Mutating a minibinder against a cyanobacterial heme iron utilization protein

The target is a heme iron utilization protein from Cyanophyceae.

Target sequence, possibly a single domain: MTDSPDVTPELVAPNDFPTEVSARICRHMNQDHSDAVLLYAQGLAGLRTATAATLEAIDCEGMDLVVWEEAQQTAIRIEFQTPLSGPEAAHHHLVDLVQAARQQLTTP

Starting minibinder sequence: SRARARLAKYPNYKYIKANANLPTAAEKASPRYLAYYYYYQIFFYKDLDPKLYKKYKKLYKAL

A model of the two together, with the target as the first chain:
Amino acid sequence: MTDSPDVTPELVAPNDFPTEVSARICRHMNQDHSDAVLLYAQGLAGLRTATAATLEAIDCEGMDLVVWEEAQQTAIRIEFQTPLSGPEAAHHHLVDLVQAARQQLTTP
Amino acid sequence: SRARARLAKYPNYKYIKANANLPTAAEKASPRYLAYYYYYQIFFYKDLDPKLYKKYKKLYKAL
Repeated sequence: MTDSPDVTPELVAPNDFPTEVSARICRHMNQDHSDAVLLYAQGLAGLRTATAATLEAIDCEGMDLVVWEEAQQTAIRIEFQTPLSGPEAAHHHLVDLVQAARQQLTTP
Repeated sequence: SRARARLAKYPNYKYIKANANLPTAAEKASPRYLAYYYYYQIFFYKDLDPKLYKKYKKLYKAL
């Protein structure tokens, strides 16, 4: 005899950050690391002519950016190679991705 | 995908898989990487968590 566990309806994807935490990470990145957010658009998404980018949301599976190229606005989602375990892992991964984006863009 | 509803209001939505090479364990142990990592943490916690703010400031100073 095997009981199935009850599954509550999911309003958002499992392992997503609380909305407040996502918003705080986005504010931090946009206010204090806007250069890194632009690097993600240029180096990870290949939008090399991007002049500005904003981080709109982050969850365990990826991050959403709005990017400006030559006065055009493009919304993108950059998916992480492996889902994050939570917000603490996001801090590490966002720093990892800055280095990865720089590697894509700058080969001195 | 799950992000599609969140971005549906943008006519040029694009889905990109991050396929860049992540730093190796050796690179993440380097002073350059750690300086940036601690810098990130200092400013993230500055007005949020005084204990973590002080922890990362101390780590940054010790580099």

All structures and effects on binding described here come from computational prediction, not from laboratory measurement.

The first mutant is F44M. In the binder's third helix, F44 rests against target residues R24, I25, H28 and H91 and makes a backbone hydrogen bond with R24. Predicted binding is weaker, so the starting design remains the incumbent, the best design so far and the parent of the next mutant. The mutant cannot be placed reliably on the target, so its contacts are unknown. A flexible methionine may fill this site less well than a broad, rigid ring.

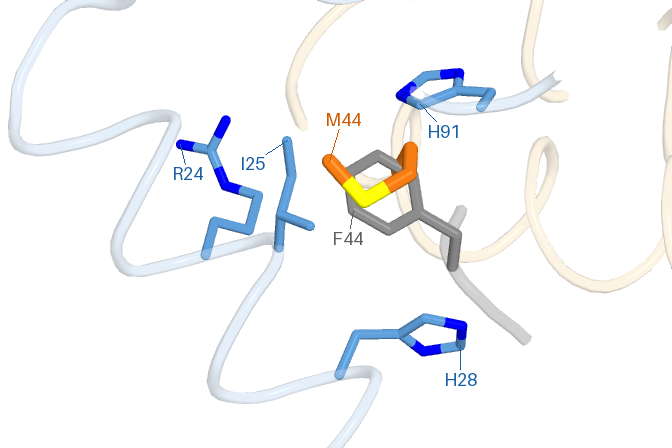
F44M with target residues R24, I25, H28 and H91, showing the old side chain in gray, the new one in orange and the target residues in blue. Each close-up shows one of several predicted models, with close polar atoms joined by dashes; only those that persist from model to model count as bonds in the text.

Y45L changes the neighboring tyrosine, which only grazes the target's E88 and H91. The mutant ranks lower and is set aside. Its binding position is also uncertain, and the tyrosine's faint contacts do not explain the loss.

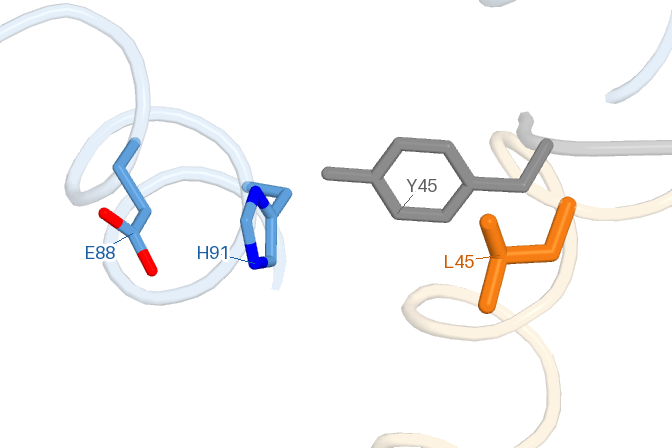
Y45L with target residues E88 and H91.

L48G removes a side chain that lies against the target's R24 from the loop after the third helix. Computed binding is essentially unchanged, and the incumbent stays. Glycine hardly reaches R24, suggesting that the leucine contact contributes little.

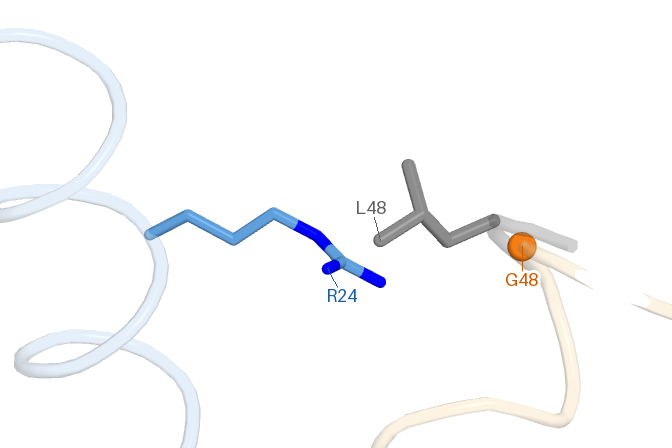
L48G with target residue R24.

In the binder's first helix, L7N replaces a leucine that sits against the target's D64. This mutant ranks about level with the incumbent and is not kept. Asparagine only brushes target residues D64, A75 and I76, so the leucine's packing appears dispensable.

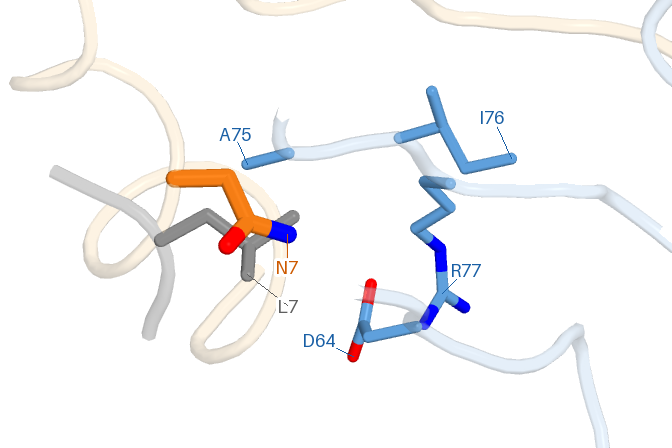
L7N with target residues D64, A75, I76 and R77.

F43Y adds a hydroxyl to a third-helix ring that lightly touches the target's H28 and D32. The mutation is expected to enhance affinity and is carried forward. Tyrosine makes the same slight contacts, which leaves the gain unexplained, although a polar tip may suit these polar neighbors.

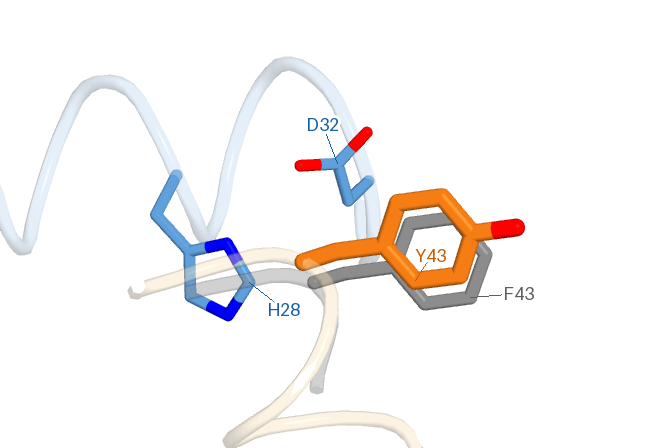
F43Y with target residues H28 and D32.

Y37L alters a third-helix tyrosine that hydrogen bonds to the target's H92 and packs against H92 and V95. Computed binding goes down sharply, and Y37 stays. No dependable bound arrangement emerges for the mutant, but leucine lacks both the ring and the hydroxyl, and either could matter.

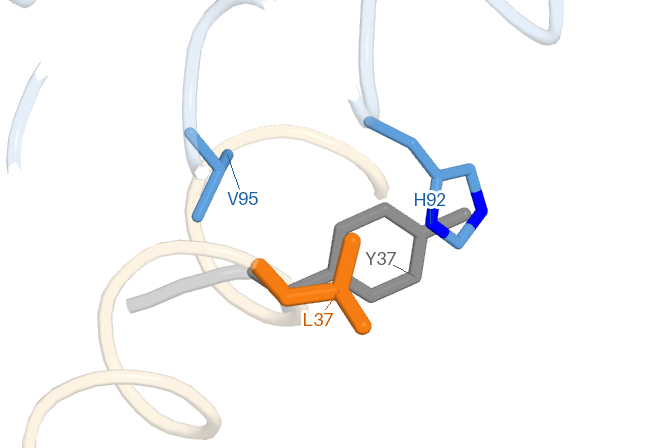
Y37L with target residues H92 and V95.

Next door, Y36Q replaces a tyrosine that hydrogen bonds to the target's H33 and lies across H33, V95 and V98. The mutant ranks far lower and is discarded. Glutamine keeps only the V95 contact, and nearby binder residues shift: Y33 gains hydrogen bonds to the target's H92, while Y37 leaves the target's V95. A polar amide apparently cannot replace a ring that spans histidine and valine side chains.

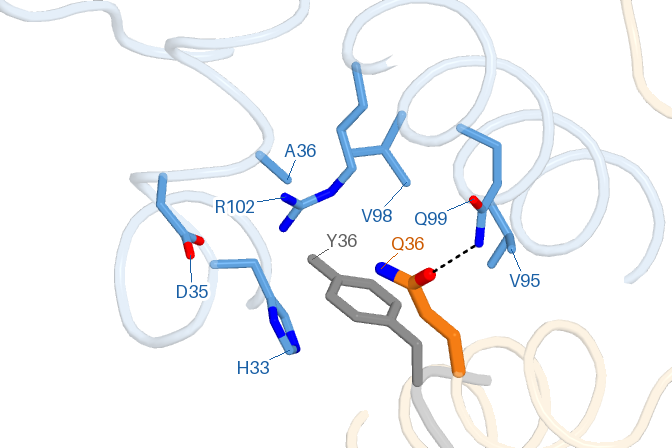
Y36Q among target residues including H33, V95 and V98.

A18L enlarges a residue in the loop after the binder's strand, where alanine makes only backbone hydrogen bonds, to the target's E79 and Q81. Predicted binding is stronger, making this mutant the incumbent. Leucine keeps the E79 bond, gives up the Q81 bond and settles among target residues L44, I78, F80, Q81 and L97. The gain probably comes from covering a largely hydrophobic patch that alanine cannot reach. At the strand's other end, the binder's N12 also gains hydrogen bonds to the target backbone at Q73 and A75.

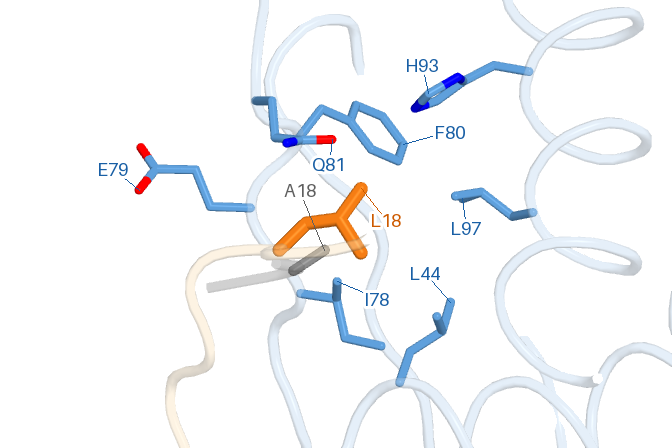
A18L among target residues including L44, I78, F80, Q81 and L97.

Y39L/Q41E changes two third-helix positions together. Y39 leans on the target's H33, while Q41 hydrogen bonds to the target's E88 and touches its H91. Computed binding goes up, and both mutations are kept. L39 has no lasting target contact, and E41 hydrogen bonds to H91 in place of E88. The binder's Y40 loses its own bond to H91, while its Y45 now packs there. A carboxylate may be a good partner for this histidine, but neither mutation is tested alone, so neither can take the credit.

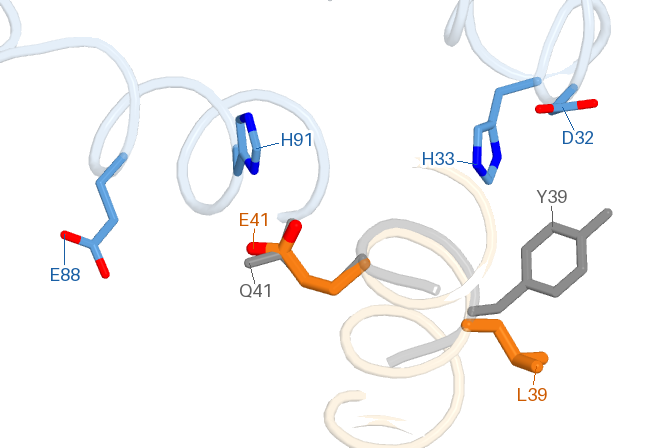
Y39L/Q41E with target residues D32, H33, E88 and H91.

Y37L is now made in this incumbent, where the tyrosine contacts the target's H91, H92 and V95 and hydrogen bonds to H92. Predicted binding is much weaker, and the mutant is dropped. Leucine still touches H92 and V95 but cannot make the hydrogen bond, and the binder's Y36 trades the target's H33 for R102. Hydrophobic contact alone seems insufficient at position 37.

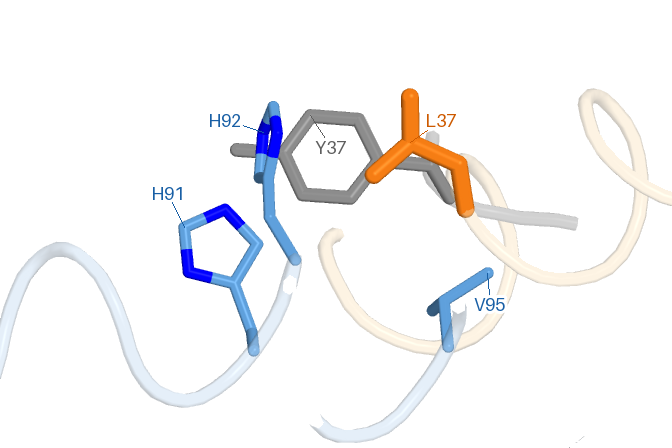
Y37L with target residues H91, H92 and V95.

K14F/Y36F pairs a strand mutation with a helix mutation. K14 touches the target's T74 and pairs through its backbone with A75 and R77, while Y36 still hydrogen bonds to the target's H33 and covers H33, V95 and V98. The pair is expected to reduce affinity and is not adopted. F14 preserves the lysine's contacts, and F36 keeps the packing without the hydrogen bond. The binder's Y15 also loses its bond to the target's E79. The missing hydroxyl at position 36 is a plausible cause, but its effect cannot be separated from that of K14F.

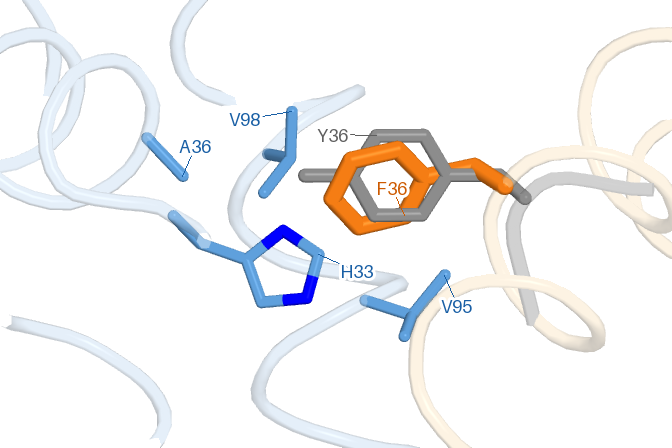
Y36F with target residues H33, A36, V95 and V98.

L7Q returns to the first-helix leucine, which at this stage contacts the target's D64, A75 and R77. The mutant ranks higher and becomes the incumbent. Glutamine itself makes no persistent target contact. Instead, the binder's R2 forms a salt bridge with the target's D64, and the binder's R6 gains one with the target's E56 while escaping the like charge of R77. The benefit seems indirect, with the helix settling where its arginines meet acidic partners. Since L7N makes no clear difference in an earlier incumbent, simply making this position polar may not be enough.

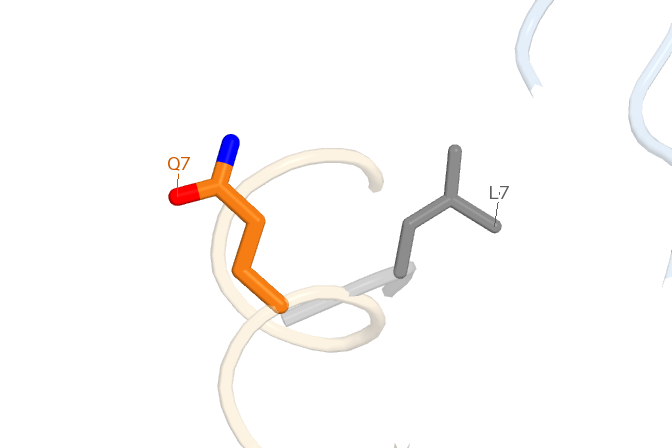
L7Q, with the old binder overlaid on the new pose and no target residue near enough to be drawn.

Y37L is tried with Q7 in place, the tyrosine still hydrogen bonding to the target's H92 and resting on H92 and V95. Computed binding goes down steeply, leaving the incumbent unchanged. Leucine touches only H92, and the binder's Y40 loses its hold on the target's H28. A large loss in three backgrounds suggests that the tyrosine supplies something the gains elsewhere cannot replace.

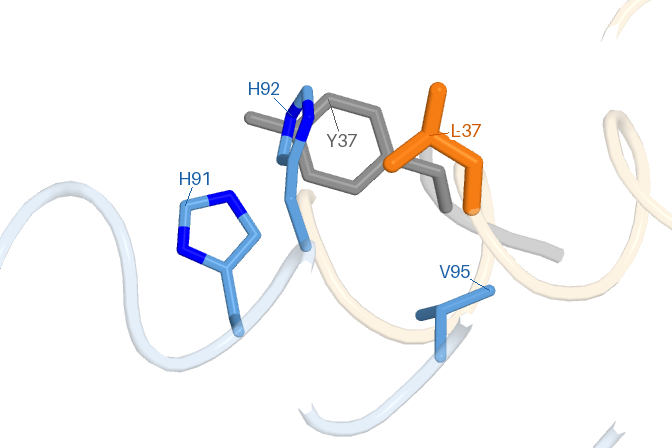
Y37L beside target residues H91, H92 and V95.

Y40G strips the side chain from a third-helix residue nestled among the target's H28, M29, H33, H91 and V95, with a backbone hydrogen bond to H28. This is expected to reduce affinity greatly, so Y40 is retained. Glycine makes only a backbone hydrogen bond to H91, and the binder's F44 no longer packs against the target's R24 and H28. Removing the ring probably leaves a hole in the interface, and glycine may also loosen the helix.

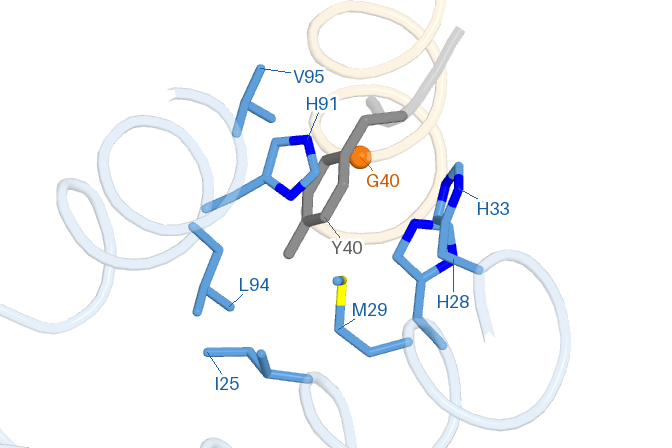
Y40G among target residues including H28, M29, H33, H91 and V95.

N12L changes the start of the binder's strand. Asparagine touches the target's T74, pairs backbone to backbone with A75 and hydrogen bonds to the backbone of Q73. The mutant ranks far lower and is rejected. Leucine keeps the T74 and A75 contacts but loses the Q73 bond, and the binder's R6 loses its salt bridges to the target's E56 and D64. The amide may pin this end of the strand and so help position the first helix.

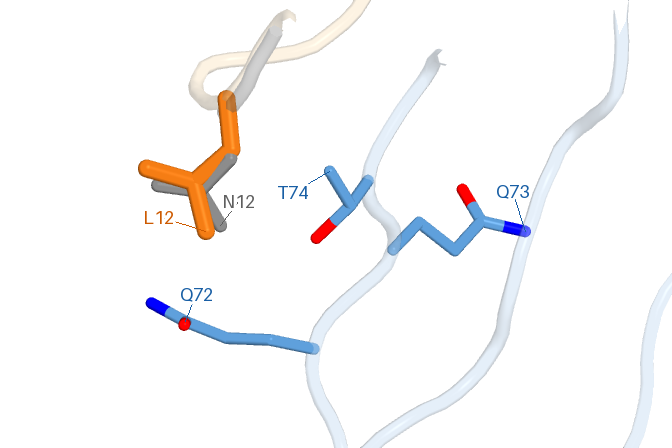
N12L with target residues Q72, Q73 and T74.

Y43F restores the original phenylalanine where tyrosine only skims the target's H28 and D32. Predicted binding is far weaker, and Y43 remains. Phenylalanine now lies against the target's R24, a change that does not account for so large an effect. The direction nevertheless agrees with F43Y, as both comparisons favor the hydroxyl.

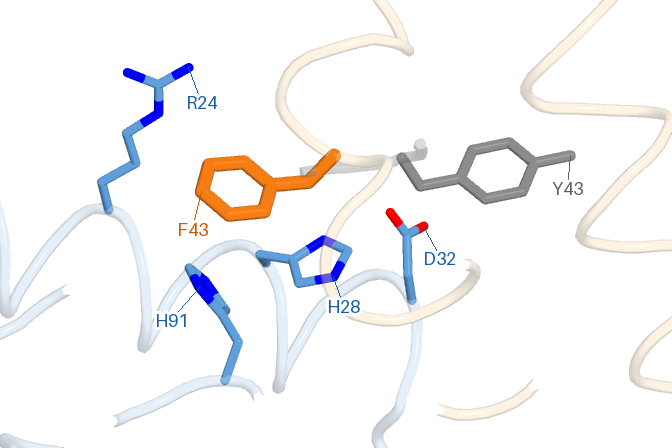
Y43F with target residues R24, H28, D32 and H91.

E27T shortens a second-helix residue that hydrogen bonds to the target's Q99. Computed binding goes down by a wide margin, and the incumbent stands. Threonine scarcely reaches Q99, and other interactions lapse: binder residues L22 and Y33 stop packing against the target's H93 and D96, respectively, and the binder's Y36 switches its hydrogen bond from the target's H33 to R102. Glutamate's reach probably matters, and a beta-branched threonine may also disturb the helix.

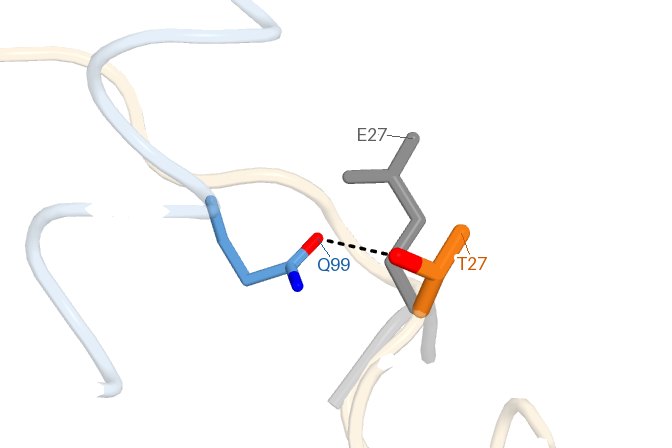
E27T with target residue Q99, the old binder overlaid on the new pose.

The best design overall carries L7Q/A18L/Y39L/Q41E/F43Y. It ranks far higher than the starting design, and its interface is predicted with confidence.

Final sequence: SRARARQAKYPNYKYIKLNANLPTAAEKASPRYLAYYYLYEIYFYKDLDPKLYKKYKKLYKAL

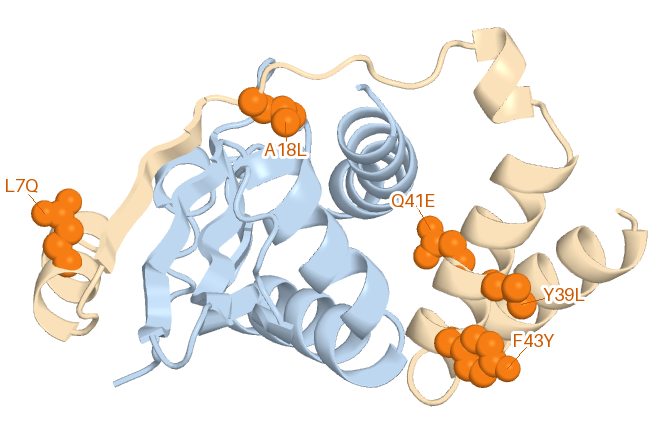
The whole final complex, with the target in pale blue, the binder in pale orange and the side chains that differ from the start as orange spheres.

Against this target, the predictions favor an aromatic face on the binder's third helix. Y36, Y37, Y40 and F44 cover a histidine-rich target surface that includes H28, H33, H91, H92 and V95, with Y36 and Y37 also hydrogen bonding to histidines. Tyrosine is preferred over phenylalanine at binder position 43 and over leucine at 45, for reasons the contacts leave open. L39 and E41 are favored as a pair.

The predictions also favor a binder strand paired with the target backbone from A75 to E79, with a hydrogen-bonding asparagine at binder position 12 and a hydrophobic leucine at 18. Around these anchors, the binder's R2 and R6 meet the target's acidic E56 and D64, and the binder's long, polar E27 reaches the target's Q99. Binder positions 7 and 48 appear to need no packing of their own, and glutamine does best of the residues tried at 7. The changes to avoid are replacing the interface rings with nonaromatic residues and removing the polar groups that bond to the target, even when the substitute keeps some of the packing.